User: The target is a glutathione S-transferase N-terminal domain-containing protein from Xanthomonadales: MMFTLYFSPGSASWVVHWLLIDLELPHQLRRLDLSAGQQKSTEYLALNPQGVVPTMLVDGQPVWETAGLLLHLADLRPQAGLAPAVGSLQRARYYQWMTQIVSQHVV

The starting binder is a nanobody: EVQLVESGGGLVQPGGSLRLSCAASGFISSNRGAAWFRQAPGKEREGVSGISTRVGKTYYADSVKGRFTISSDNAKNTVYLQMNSLRPEDTAVYYCARFGLVLRPDGVPVLYLYWGKGTLVTVSS

Predicted complex (target, then binder):
Amino acid sequence: MMFTLYFSPGSASWVVHWLLIDLELPHQLRRLDLSAGQQKSTEYLALNPQGVVPTMLVDGQPVWETAGLLLHLADLRPQAGLAPAVGSLQRARYYQWMTQIVSQHVV
Amino acid sequence: EVQLVESGGGLVQPGGSLRLSCAASGFISSNRGAAWFRQAPGKEREGVSGISTRVGKTYYADSVKGRFTISSDNAKNTVYLQMNSLRPEDTAVYYCARFGLVLRPDGVPVLYLYWGKGTLVTVSS
């Protein structure tokens, strides 16, 4: 499984890169220069029509939204203990806090 | 609440060295890593270096590779950035960021990212 992460240093997309490293997930990086508008290029908008970072390719398919990517990656390494069991009340509360905290701390 | 305090910034001549520190206070149930970012006046913030304290892997931006070294002291809950061979283009406010796991009062683990307030580094003759 190979991930490609489109990111910009100093943006919310950095936290996705950090988690890839922490979970030891193989990945490649594609840096975008946001000041040059690369996130609005025709090529990038074909991957992410929102025109923002991050976008991660999972088996070649683009996926975006920082909180969603973090939740997905946490589930790929259950031994890391990042997420409660699927279907539990604790899991529902985990979704609640993760989406709220990412919005408050990553921006 | 977790608070991050950067220190060690200052004025230094080109070719000089500084060691930045990032001390964390408050409860962190699992500290997984840290990074340093910098922002020069009028420029966007950029990543400088990072470390995953769980697996011991480090990252460096190409512009600082070979000159800067990130490290951690888990006993002191502190992360460092040793900056050698400093250049005028390294002038910026340097920010520490910490990544880890925090337990909410109901026992639910949550991934977190905290930022420090920054410390100014000026490299000028």

Where do they meet?

Model: On a largely helical face of the target, where Trp14, Trp18, Leu19, Leu82, Trp97 and Met98 offer hydrophobic surface and Asp22 and Arg93 offer charges. Numbering is sequential along each chain, without an antibody scheme. All structures and outcomes here are computed, and no experiment supports them. Each substitution is made in the nanobody and compared with the reference, the best design so far.

User: The first step is Leu111→Ile in CDR3. What happens?

Model: Leu111 rests against the target's Leu19, Leu82 and Met98. Predicted binding is essentially unchanged, so the reference stays. Isoleucine keeps only Met98, though new contacts elsewhere may compensate.

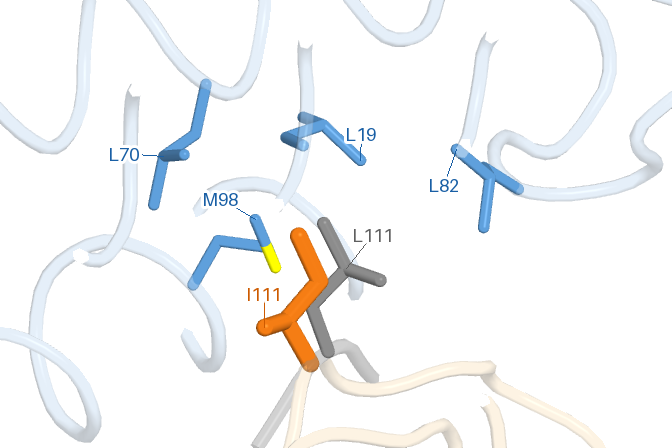
Leu111→Ile near target Leu19, Leu70, Leu82 and Met98, with the old side chain gray, the new one orange and target residues blue. Here and below, any dashes link polar atoms that lie close in one sampled model; the text goes by what most predictions agree on, which may be fewer bonds.

User: And Tyr59→Leu in CDR2?

Model: Tyr59 lies against the target's His17. The modelled interface holds steady, and tyrosine stays. Leucine meets target Ile21 instead, apparently an even trade.

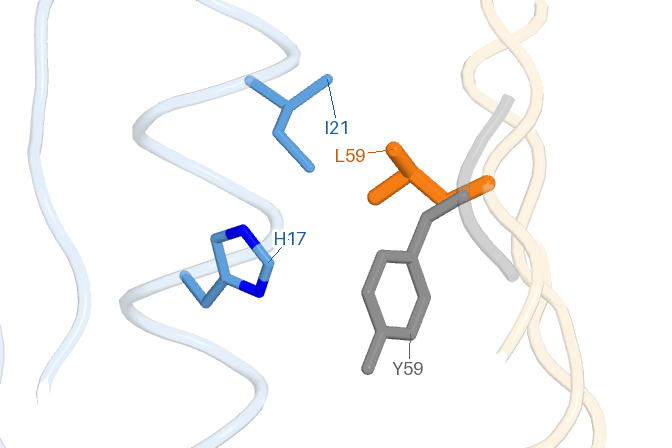
Tyr59→Leu with target His17 and Ile21.

User: What about Ala34→Leu in CDR1?

Model: Ala34 only grazes the target's Trp18. The variant is a comparable predicted binder and is set aside. Despite its size, leucine makes no firmer contact.

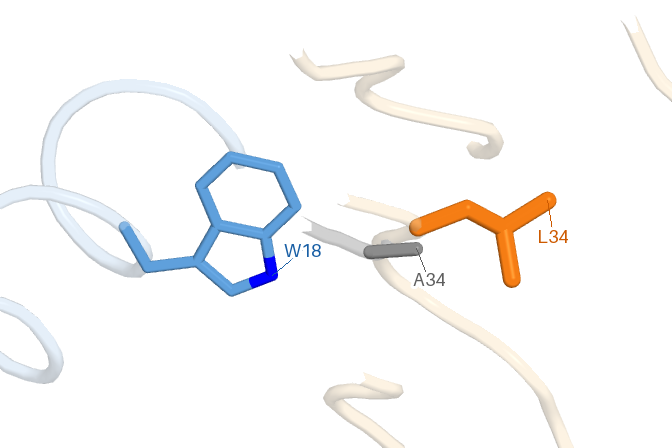
Ala34→Leu beside target Trp18.

User: What does Leu101→Trp do in CDR3?

Model: Leu101 just brushes the target's Leu82. The substitution is predicted to boost binding and joins the reference. The pose shifts, and tryptophan reaches target Ala74, Leu82, Tyr94 and Met98. Its broad ring probably covers hydrophobic surface that leucine leaves unused, outweighing a lost salt bridge between binder Asp106 and target Arg93.

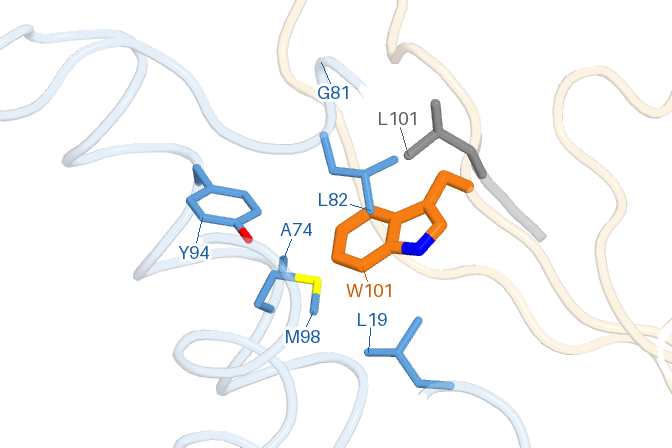
Leu101→Trp among target Ala74, Leu82, Tyr94 and Met98.

User: How does Ser52→Leu fare in CDR2?

Model: Ser52 now has only glancing contact with the target's Ile21 and Asp22. The modelled interface deteriorates, so serine stays. Leucine reaches target Trp18 and Ile21, but binder Arg54, Lys57 and Tyr59 lose contacts with target Glu24, Ile21 and His17, respectively. The added bulk may displace its neighbors.

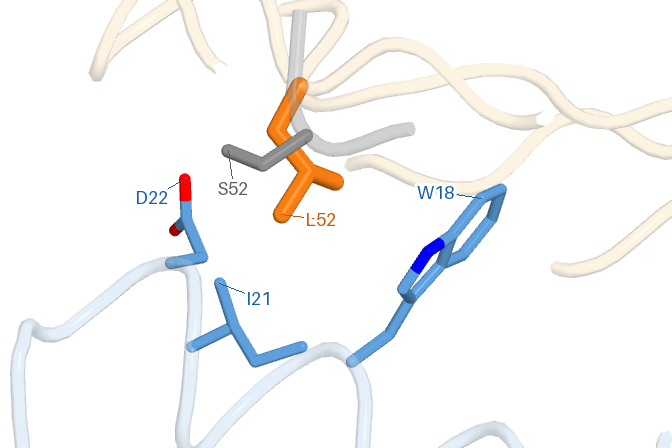
Ser52→Leu with target Trp18, Ile21 and Asp22.

User: And next door, Ile51→Val?

Model: Ile51 hardly reaches the target's Trp18. Predicted binding stays level, and the reference stands. Valine is equally peripheral, although binder Ser52 gains a hydrogen bond to target Asp22.

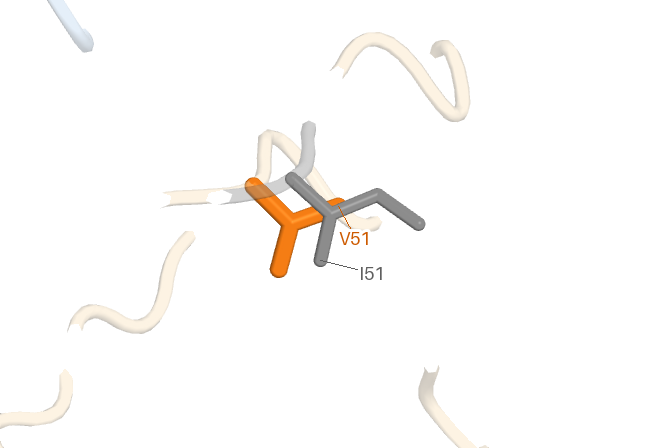
Ile51→Val, with no target residue close enough to be drawn.

User: What comes of Arg104→Phe in CDR3?

Model: Arg104 leans on the target's Trp97. The variant is a poorer predicted binder and is dropped. Phenylalanine keeps Trp97 and adds target Ile101, and binder Asp106 regains its salt bridge, so the contacts don't explain the result. Arginine's positive charge may suit the tryptophan ring better.

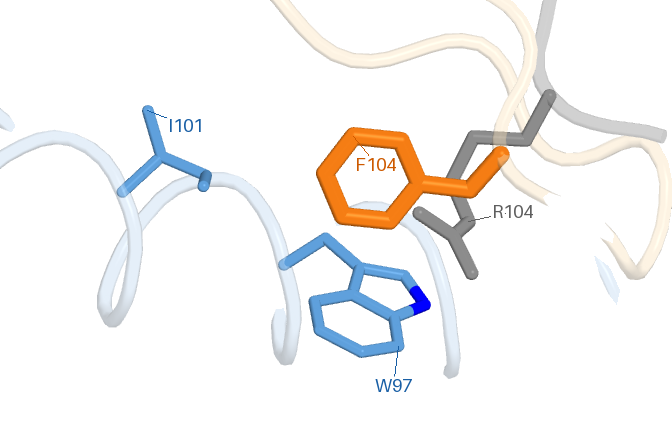
Arg104→Phe with target Trp97 and Ile101.

User: How about Arg32→Leu in CDR1?

Model: Arg32 lies against the target's Asp22 and forms a salt bridge with it. The modelled interface improves, making this the reference. Leucine touches target Leu19 as well as Asp22, and the pose shifts, bringing binder Phe99 onto target Leu70. Hydrophobic contact here seems worth more than the charge pair.

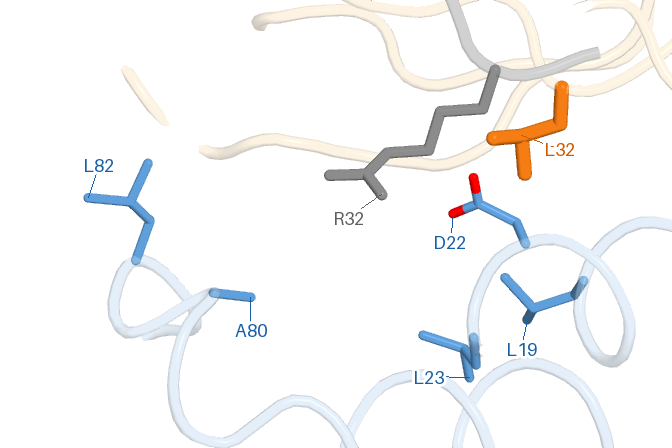
Arg32→Leu near target Leu19, Asp22 and Leu82.

User: What happens with Leu111→Asn?

Model: In this reference, Leu111 contacts the target's Leu19 and Met98. Asparagine is predicted to diminish binding sharply, so leucine stays. Only the Met98 contact survives, and binder Phe99 loses target Leu70. A polar amide is probably costly to bury among these nonpolar side chains.

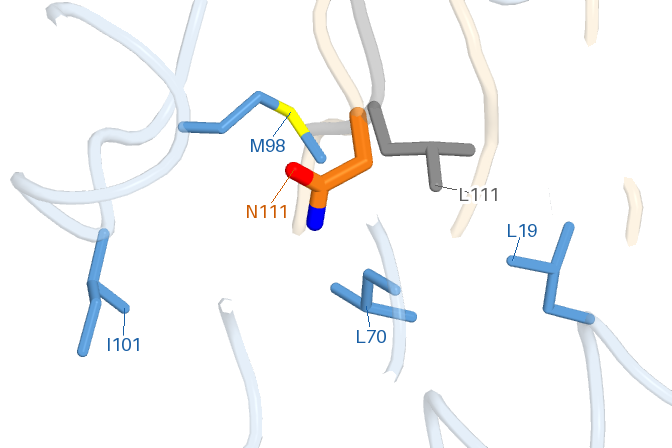
Leu111→Asn among target Leu19, Leu70, Met98 and Ile101.

User: And Phe99→Ile in CDR3?

Model: Phe99 sits against the target's Val15, Trp18 and Leu70. The modelled interface deteriorates, and the substitution is discarded. Isoleucine keeps Val15 and Trp18 and adds Trp14, but loses Leu70. It may be too short to span the patch.

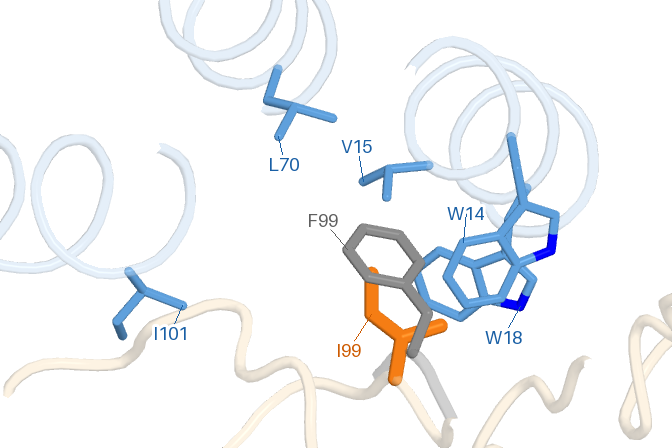
Phe99→Ile with target Trp14, Val15, Trp18 and Leu70.

User: What does Leu111→Ile do in the current reference?

Model: Leu111 still meets the target's Leu19 and Met98. This time the variant is a poorer predicted binder, and leucine remains. Isoleucine exchanges Leu19 for Leu70, while binder Pro109 and Val110 lose target Leu82 and Met98, respectively. Since the same substitution is neutral earlier, side-chain shape probably matters more in the shifted pose.

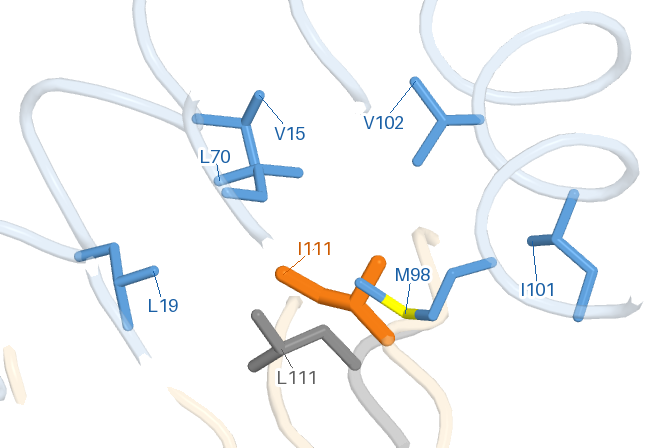
Leu111→Ile near target Leu19, Leu70 and Met98.

User: What about Phe99→Leu?

Model: The ring's partners are again target Val15, Trp18 and Leu70. Leucine is predicted to diminish binding, so phenylalanine stays. Like isoleucine, it holds Val15 and Trp18 but misses Leu70, suggesting that the ring's reach matters beyond its hydrophobicity.

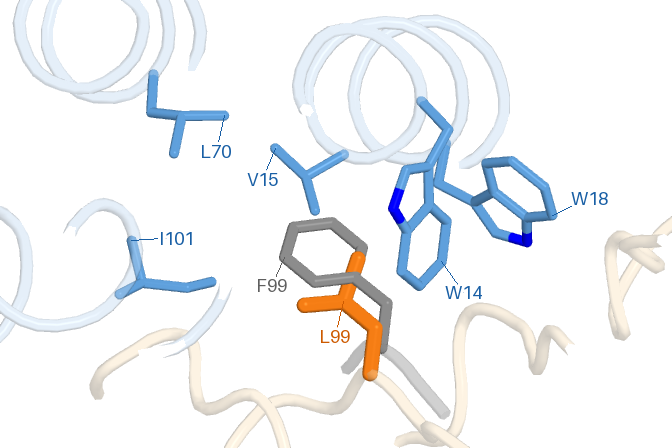
Phe99→Leu with target Val15, Trp18 and Leu70.

User: How does Tyr112→Trp fare in CDR3?

Model: Tyr112 only skims the target's Ile101. The variant is a better predicted binder and becomes the reference. Tryptophan settles against target Gln100 and Ile101, its larger ring likely closing a gap. Binder Tyr59 also trades target His17 for Pro9 and a hydrogen bond to Arg31, which may contribute.

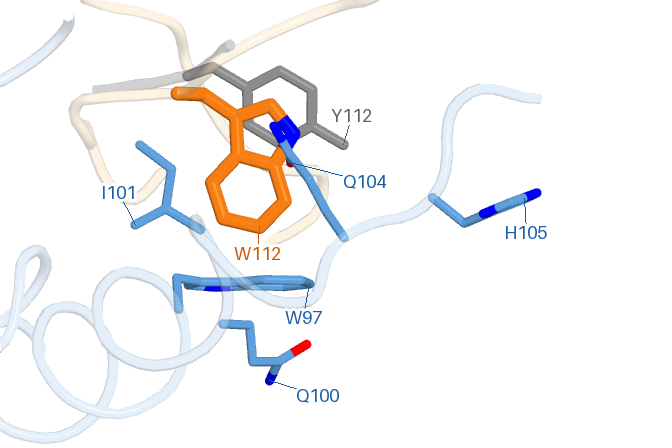
Tyr112→Trp near target Trp97, Gln100 and Ile101.

User: What if Leu32→Arg restores the starting residue?

Model: Leu32 touches the target's Leu19 and Asp22. The modelled interface deteriorates markedly, and leucine is kept. Arginine recovers the Asp22 salt bridge but gives up Leu19. The pose shifts, and binder Ile28 and Ala35 lose target Leu82 and Trp18, respectively. Leucine seems to support the seating of the wider interface.

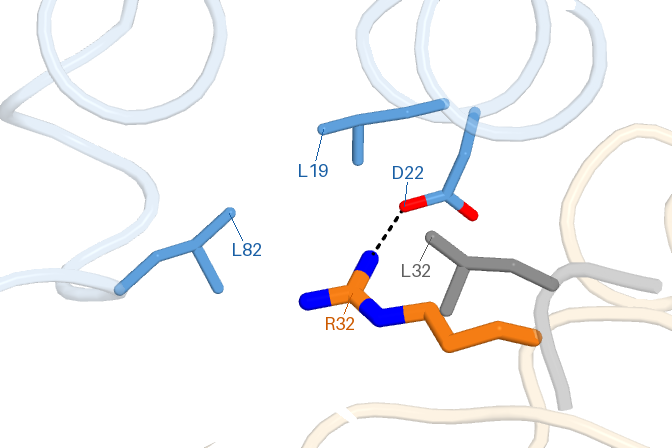
Leu32→Arg with target Leu19, Asp22 and Leu82.

User: And Ala34→Leu on this reference?

Model: Ala34 remains at the fringe of target Trp18. The substitution is now predicted to diminish binding, so alanine stays. Leucine again adds no real contact itself, and binder Ile28, Lys57 and Asp106 lose interactions while others form. Any effect of its bulk is probably indirect and dependent on the pose.

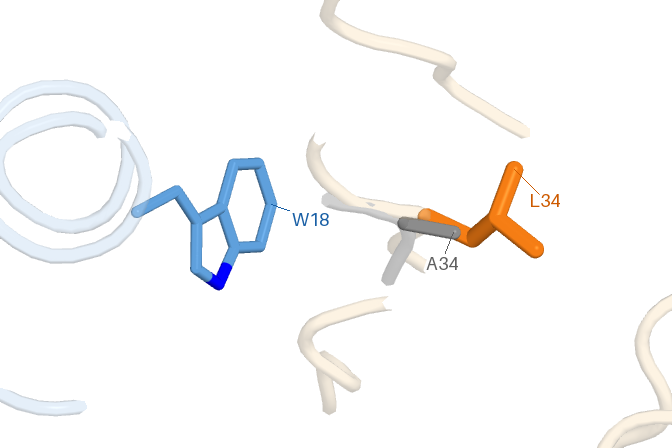
Ala34→Leu next to target Trp18.

User: What does Trp101→Leu do?

Model: Trp101 spreads across the target's Ala74, Gly81, Leu82, Ala83 and Tyr94. The result is a poorer predicted binder, so tryptophan stays. Leucine retains only Leu82, supporting the idea that this patch needs a broad side chain.

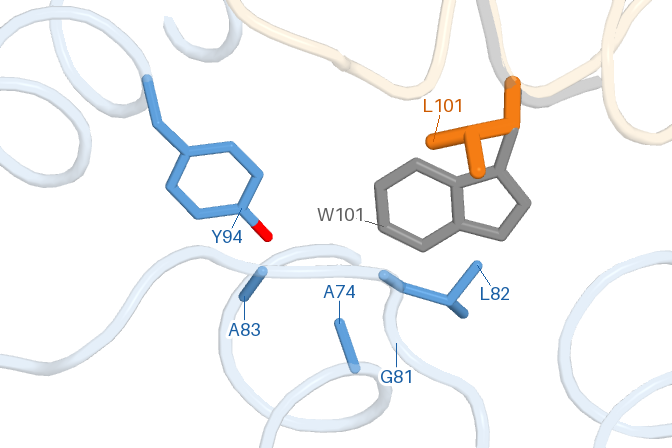
Trp101→Leu among target Ala74, Gly81, Leu82, Ala83 and Tyr94.

User: Which design is best overall?

Model: The one carrying Arg32→Leu/Leu101→Trp/Tyr112→Trp, a far better predicted binder than the start, with a confidently modelled interface: EVQLVESGGGLVQPGGSLRLSCAASGFISSNLGAAWFRQAPGKEREGVSGISTRVGKTYYADSVKGRFTISSDNAKNTVYLQMNSLRPEDTAVYYCARFGWVLRPDGVPVLWLYWGKGTLVTVSS

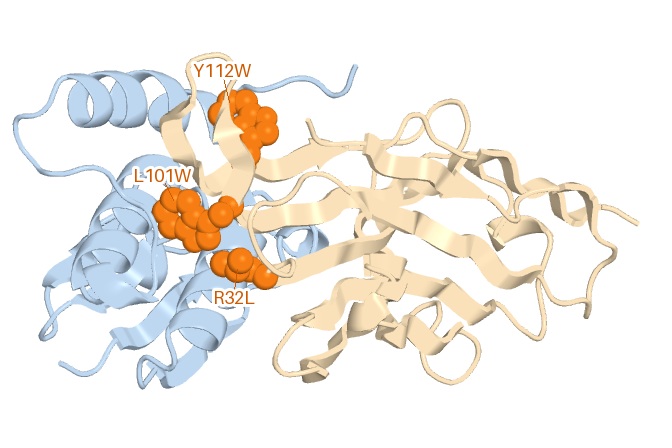
The final complex, with the target pale blue, the binder pale orange and side chains that differ from the start as orange spheres.

User: So what does this target want from a binder?

Model: The predictions favor well-fitted hydrophobic side chains, mostly on CDR3. They favor tryptophan at binder position 101, covering target Ala74, Leu82 and Tyr94, and at 112, against target Gln100 and Ile101. Phenylalanine at binder 99 spans target Val15, Trp18 and Leu70. Leucine suits binder 32 and 111, which both meet target Leu19, with 111 also reaching Met98.

Hydrophobicity alone is not enough: the predictions prefer arginine to phenylalanine at binder 104, beside target Trp97, and small residues to leucine at 34 and 52. They argue against smaller aliphatic side chains at 99 or 101, isoleucine at 111 in the later pose, and above all asparagine at 111 or arginine at 32, despite its salt bridge.